# Side-chain replacements in a minibinder against a PIN domain-containing protein

The target is a PIN domain-containing protein from Candidatus Hakubella thermalkaliphila.

Target sequence: MLRVVFDTSVYIAAFITHGIPKQVLDLARGRNKKIQLLASVEIMNELGQKLREKFFWPERRIKETIKAITHIAEIIQPQHSLKVLSDEEDNRILECAVGGNADLIVSRDRHLLTLKKYQNIPIVTAVDLLHSVPASCQEQKGEGGSP

Starting binder: SIKSIMERFRSFLESKMEPLSVLLIEIEDEGGDDPEYKALGDFVIKRLKFLQQIVNPVEEFLAELDAQ

Modelled complex:
Amino acid sequence: MLRVVFDTSVYIAAFITHGIPKQVLDLARGRNKKIQLLASVEIMNELGQKLREKFFWPERRIKETIKAITHIAEIIQPQHSLKVLSDEEDNRILECAVGGNADLIVSRDRHLLTLKKYQNIPIVTAVDLLHSVPASCQEQKGEGGSP
Amino acid sequence: SIKSIMERFRSFLESKMEPLSVLLIEIEDEGGDDPEYKALGDFVIKRLKFLQQIVNPVEEFLAELDAQ
């Protein structure tokens, strides 16, 4: 199962615009779970701060949203604080991905996407992630069949 | 009732905030670091903040009515 880190831009888009960001978040939940979502306290704090300060969500809604994410995610405690990029929020994403042995980082942020990868961890869009999970693999009609 | 009118007013304000939040995401997606897009994003943030500042006392008023 792919181990995936989302940056906060993906979470925000999933909860506000829905669409493809919502679809990739839904891959991490339910009976037909296709990815293992990875997160950290630092990423959740950043998400909460953006929802509060940029979108002005009430605290109850922020707490419910973070609780829902932490219910389905594996919480990583990175062993080392990275200082790779000038943007410290991006560094928190990278250290979670490294510390959690992530297979992918999903982002909407041009600065992260321009790196293309970090320590052999690809940085991709939500669309790219959906293309990495074939629709035929999501439908298990028969045993052992592979389209 | 006064309570139902204020509840409708809160819902109206919240219905205006939702499309502004969507718009802010679209501005950030399209603009990146472009100063004109950043300024437009800041304008939308100020509108969201203004609307929430109106919502807050409406919620306080409704909370007082429920406590009576």

All structures and changes in binding described here are computed predictions, and none has been confirmed by measurement.

## Variant 1: L24M/D29L

The complex with L24M/D29L is likely looser than with the starting design. In the binder's first helix, M24 still lies against target F55. D29, however, had a salt bridge to target R108 and a backbone hydrogen bond with R110, and leucine trades these for packing on S9, A13 and R108. The binder shifts, gaining a salt bridge from its E14 to target R60 while its I25 leaves target T17. The lost charge pair may contribute, though the replacements cannot be separated.

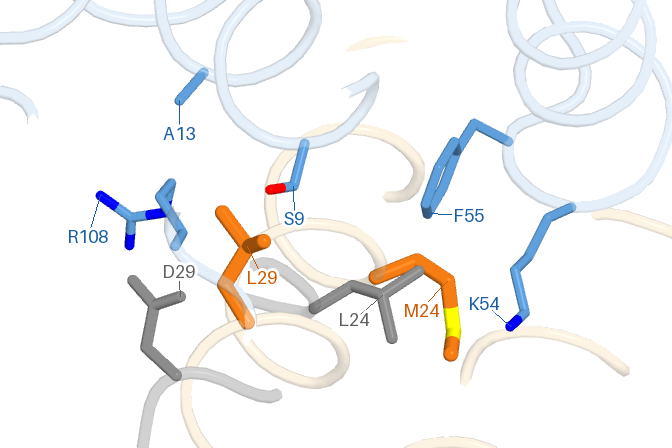
D29L and L24M near target S9, A13, K54, F55 and R108, with old side chains gray, new ones orange and target residues blue. Here and below, any dashes link polar atoms that lie close in one sampled model; the discussion ignores those that don't recur across predictions.

## Variant 2: M17E/I25A

M17E/I25A seems to diminish predicted affinity sharply, and no reliable binding pose emerges. Binder M17 only grazes target F55, but I25 nestles among target I12, I16, T17 and F55. Alanine would probably leave this largely hydrophobic patch unfilled, and the new charge at position 17 may add to the cost.

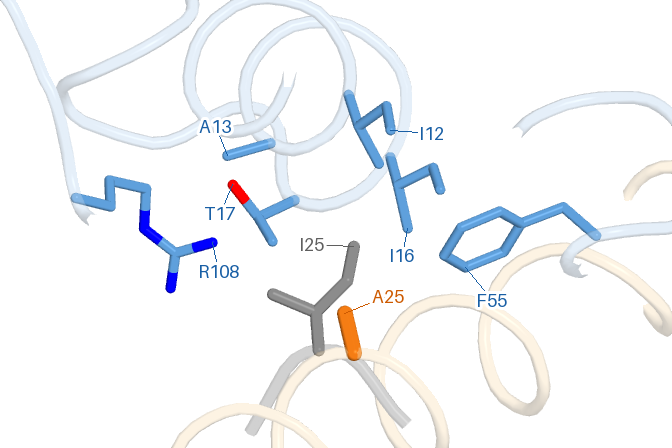
I25A with target I12, A13, I16, T17, F55 and R108.

## Variant 3: L24F/Q52E

According to the prediction, L24F/Q52E makes the binder much worse at holding the target. In the current lead, still the starting design, L24 rests on target F55 and Q52, in the second helix, on target F56. The variant cannot be placed with confidence, so extra bulk at 24 and negative charge beside an aromatic ring are both only suspects.

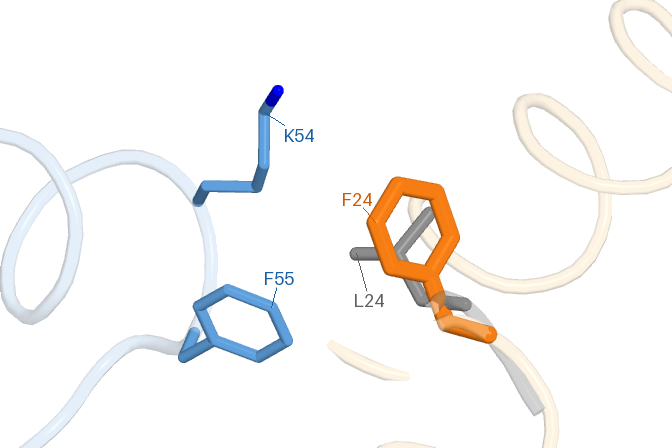
L24F beside target K54 and F55.

## Variant 4: M17L

Relative to the current lead, M17L is predicted to give a poorer binder. Methionine just reaches target F55, whereas the shorter, branched leucine makes no persistent target contact. Reach may matter here, although so faint a contact is a thin explanation.

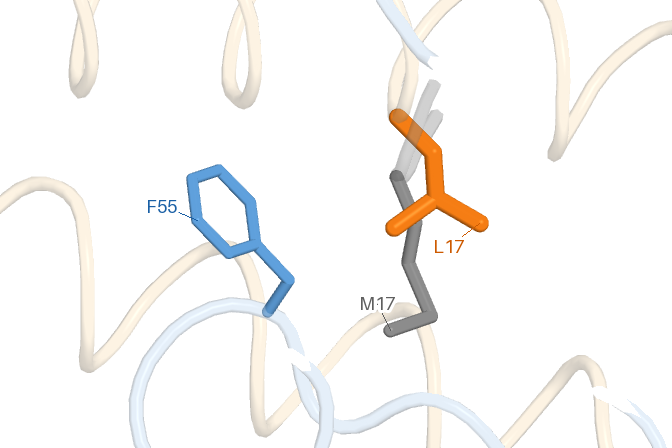
M17L near target F55.

## Variant 5: L24F/E30Q

The complex bearing L24F/E30Q is likely far looser than with the current lead, and again the pose is undetermined. Binder E30 bonds to target R110 through its backbone, which glutamine could also do, though it gives up a favorable charge. Both variants containing F24 lose their pose, suggesting that the ring fits poorly against target F55, but neither tests it alone.

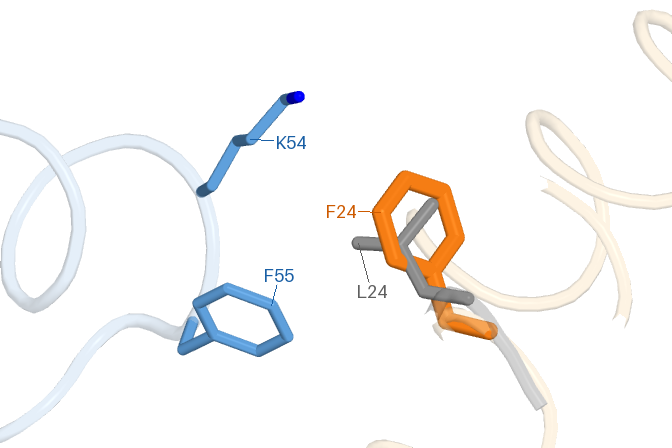
L24F next to target K54 and F55.

## Variant 6: E28Q/L48I

E28Q/L48I is predicted to lower affinity. Binder E28 forms a salt bridge with target K54, which neutral glutamine merely brushes. In the second helix, I48 keeps leucine's contact with target F56 and adds F55, while binder L24 picks up target K54. The added packing apparently fails to compensate, and the lost salt bridge is the likelier cause.

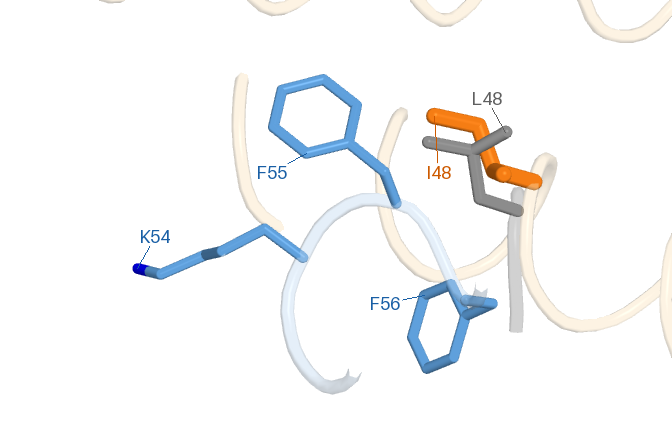
L48I with target K54, F55 and F56.

## Variant 7: K16Q/V22I

According to the prediction, K16Q/V22I makes the binder no better or worse at holding the target. Binder position 16 has no lasting target contact as either residue. V22 sits on target T17, and isoleucine's extra carbon extends the contact to I16. Binder L24 and E28 also gain packing on target K54, without net benefit, so the starting design remains the current lead.

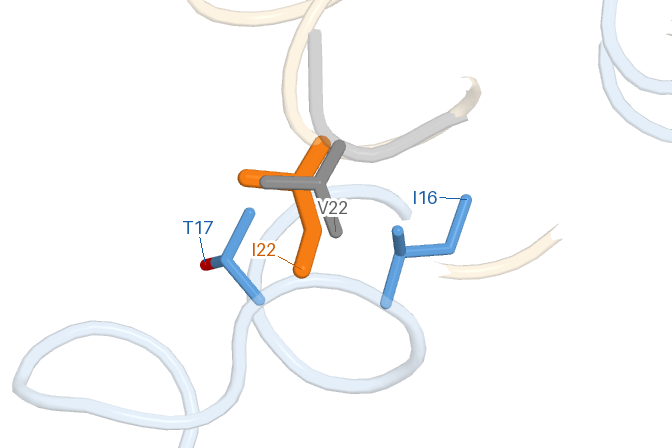
V22I against target I16 and T17.

## Variant 8: Q52R

Relative to the current lead, Q52R is expected to give a better binder. Glutamine simply rests on target F56. Arginine keeps that contact, hydrogen bonds to the F56 backbone and reaches target P58. Its long stem and terminal donors seem well matched to a loop offering both nonpolar surface and a backbone acceptor. Q52R is carried forward.

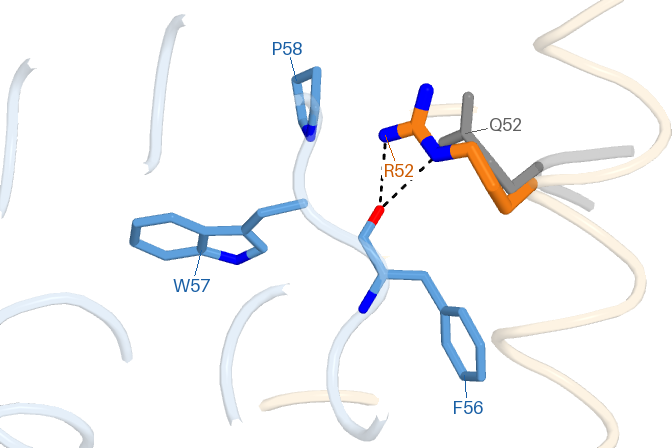
Q52R alongside target F56, W57 and P58.

## Variant 9: V22I/P57A

The complex bearing V22I/P57A is likely tighter than with the current lead. Binder I22 again spans target T17 and I16, where valine touched only T17. Binder position 57 stays clear of the target, but removing a proline may regularize the second helix. V22I brought no gain when paired with K16Q, so P57A may be responsible, though this is not isolated. Both replacements are kept.

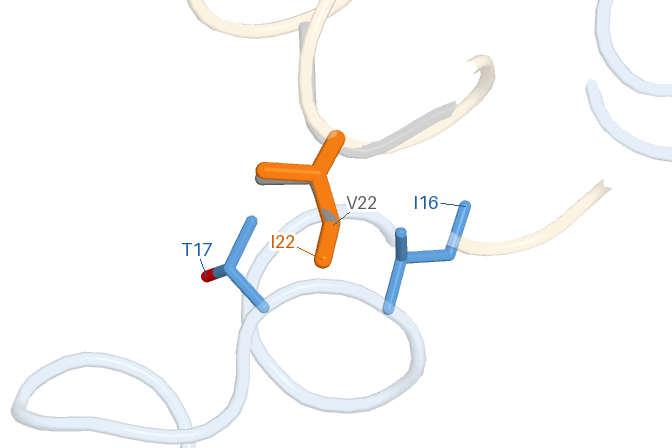
V22I beside target I16 and T17.

## Variant 10: I25S/R52I

I25S/R52I seems to diminish computed affinity severely, leaving no trustworthy pose. Serine puts a small polar group where binder I25 covered target I12, I16, T17 and F55. Isoleucine at 52 has neither arginine's reach toward target P58 nor a side-chain donor for the F56 backbone. Either change could account for the result.

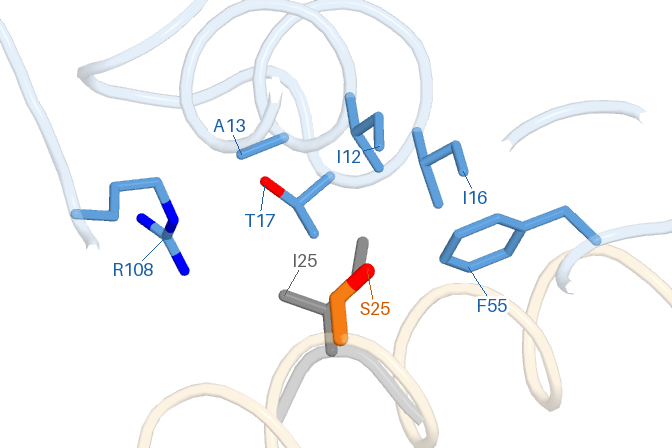
I25S, with the variant laid onto the earlier design's pose, near target I12, I16, T17 and F55.

## Variant 11: K49M

According to the prediction, K49M leaves the binder's hold on the target about the same. Both side chains lie against target F56 from the second helix. Lysine presumably uses its aliphatic stem, which methionine can imitate, and its charge appears dispensable. The current lead keeps K49.

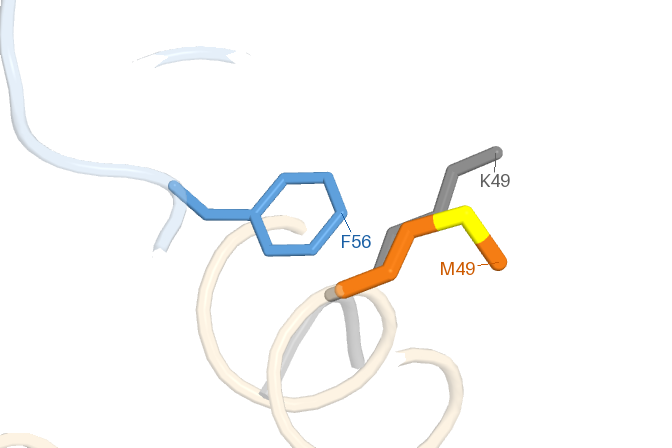
K49M against target F56.

## Variant 12: L24Q/D33S

Relative to the current lead, L24Q/D33S is predicted to give a much poorer binder. Q24 still touches target F55, but an amide is a less natural partner for the ring than leucine. In the loop between the binder's helices, D33 hydrogen bonds to target H111, and the shorter serine loses that contact. Both changes plausibly contribute.

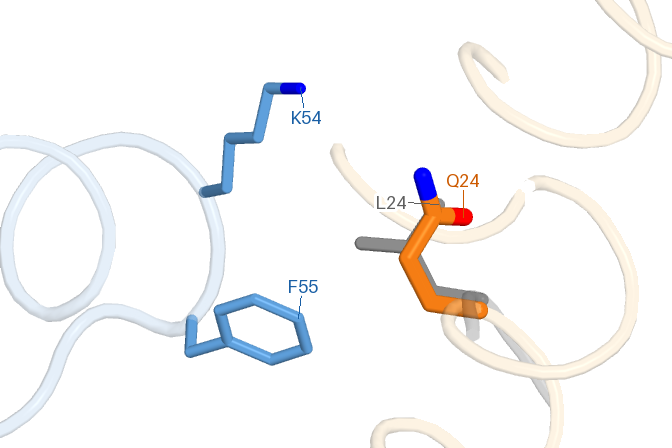
L24Q beside target K54 and F55.

## Variant 13: I45N/E59P

The complex bearing I45N/E59P is likely much looser than with the current lead. Binder N45 retains isoleucine's contact with target F56 and adds a hydrogen bond to the target K54 backbone, but offers less nonpolar surface. Binder position 59 stays off the target, yet proline there may distort the second helix. Elsewhere, binder I25 loses target I12 and binder D33 loses target H111, suggesting a wider disturbance.

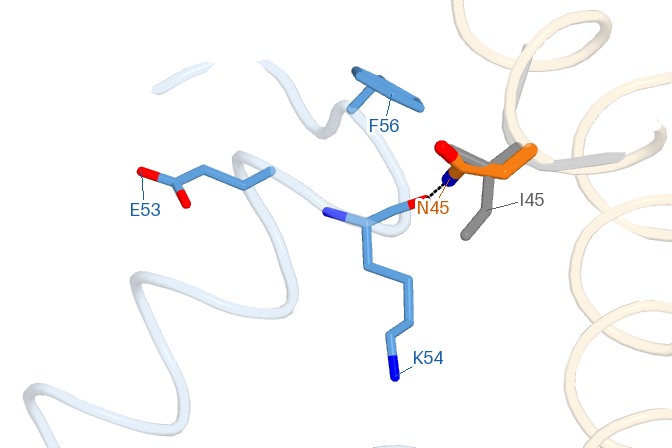
I45N with target E53, K54 and F56.

## Variant 14: L24E/R52Q

L24E/R52Q is expected to weaken affinity greatly. Binder E24 remains against target F55, placing a carboxylate beside a hydrophobic ring. Returning to Q52 keeps the contact with target F56 but gives up the backbone hydrogen bond and P58. That undoes the gain of variant 8 and probably explains part of the drop, with E24 adding to it.

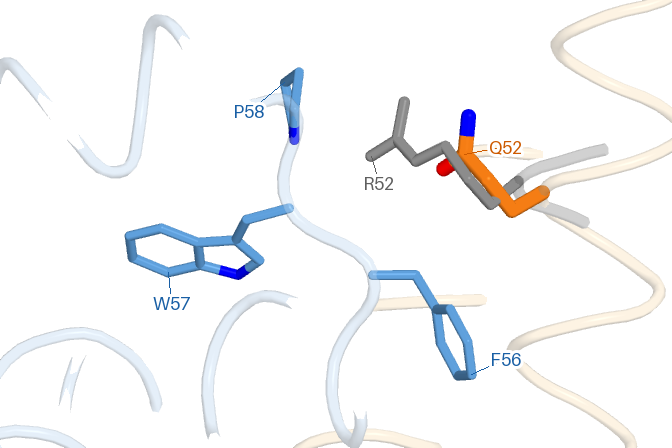
R52Q near target F56, W57 and P58.

## Variant 15: I25M

According to the prediction, I25M makes the binder worse at holding the target. Methionine keeps all of isoleucine's partners and adds target A13, while binder I22 loses target T17. A longer, more flexible chain may fit less snugly and nudge its neighbor away. Touching more residues need not mean packing better.

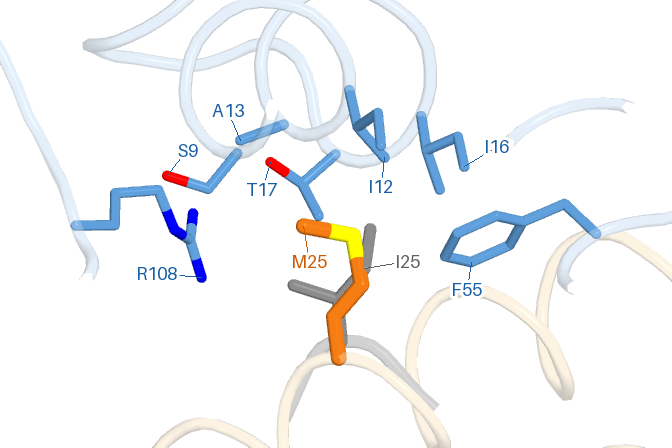
I25M among target I12, A13, I16, T17 and F55.

## Variant 16: S15G/P19A

Relative to the current lead, S15G/P19A is predicted to give a better binder. Neither binder position engages the target before or after, so contacts do not explain the gain. Alanine restores a backbone NH that may steady the first helix just ahead of its binding residues, but glycine usually disfavors helices, and their shares are unknown. Both are carried forward.

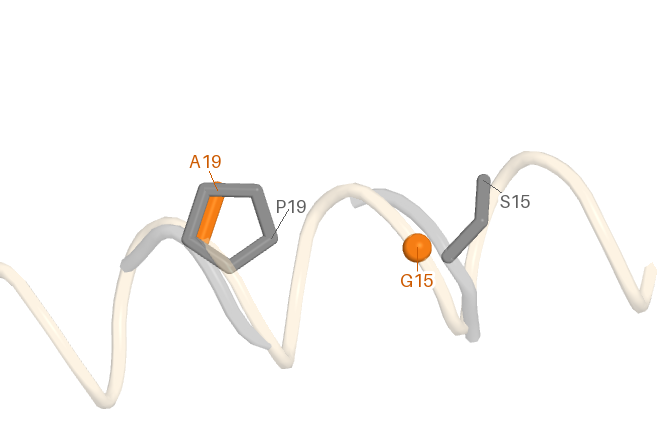
S15G and P19A, with no target residue close enough to be drawn.

## Variant 17: I22V/L24R

The complex bearing I22V/L24R is likely far looser than with the current lead. Binder V22 touches target I16, where isoleucine touched T17. Binder R24 stays on target F55 but brings a positive charge close to target K54. The salt bridge from binder E28 to that lysine disappears, as does the hydrogen bond from binder D33 to target H111. Repulsion is a plausible cause, though I22V may contribute.

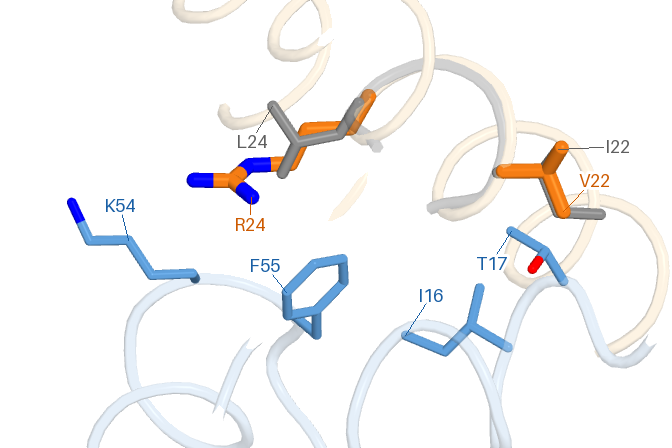
L24R and I22V with target I16, T17, K54 and F55.

## The resulting design

The best design overall is variant 16, which carries S15G/P19A/V22I/Q52R/P57A. It is predicted to bind far better than the starting design, with a confidently modelled interface.

Final binder: SIKSIMERFRSFLEGKMEALSILLIEIEDEGGDDPEYKALGDFVIKRLKFLRQIVNAVEEFLAELDAQ

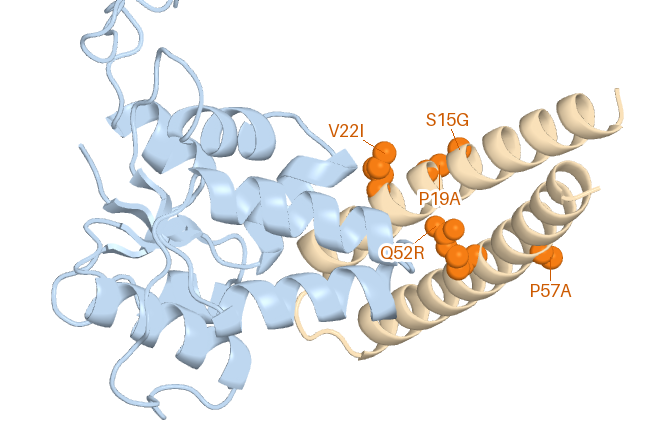
The whole final complex, with the target pale blue, the binder pale orange and side chains that differ from the start as orange spheres.

## What this target wants from a binder

The predictions favor a close hydrophobic fit to target I12, I16, T17 and F55, centered on binder I25 and flanked by S21, I22 and L24. Isoleucine is preferred at 25 over longer, smaller or polar side chains. Leucine is the safest choice at 24, since every variant replacing it does worse, although each also carries another change. Methionine is favored over leucine at 17.

Target F56 is covered by binder I45, L48, K49 and R52. These positions appear to need aliphatic surface, which lysine or methionine can supply at 49. Arginine at 52, which also bonds to the loop backbone, is the only gain traced to a single replacement.

Around this core, the models favor keeping binder E28, D29 and D33 opposite target K54, R108 and H111, respectively, and avoiding positive charge near K54. Away from the interface they lean against helical prolines: both variants that remove one improve and the variant that adds one declines, though always alongside another replacement.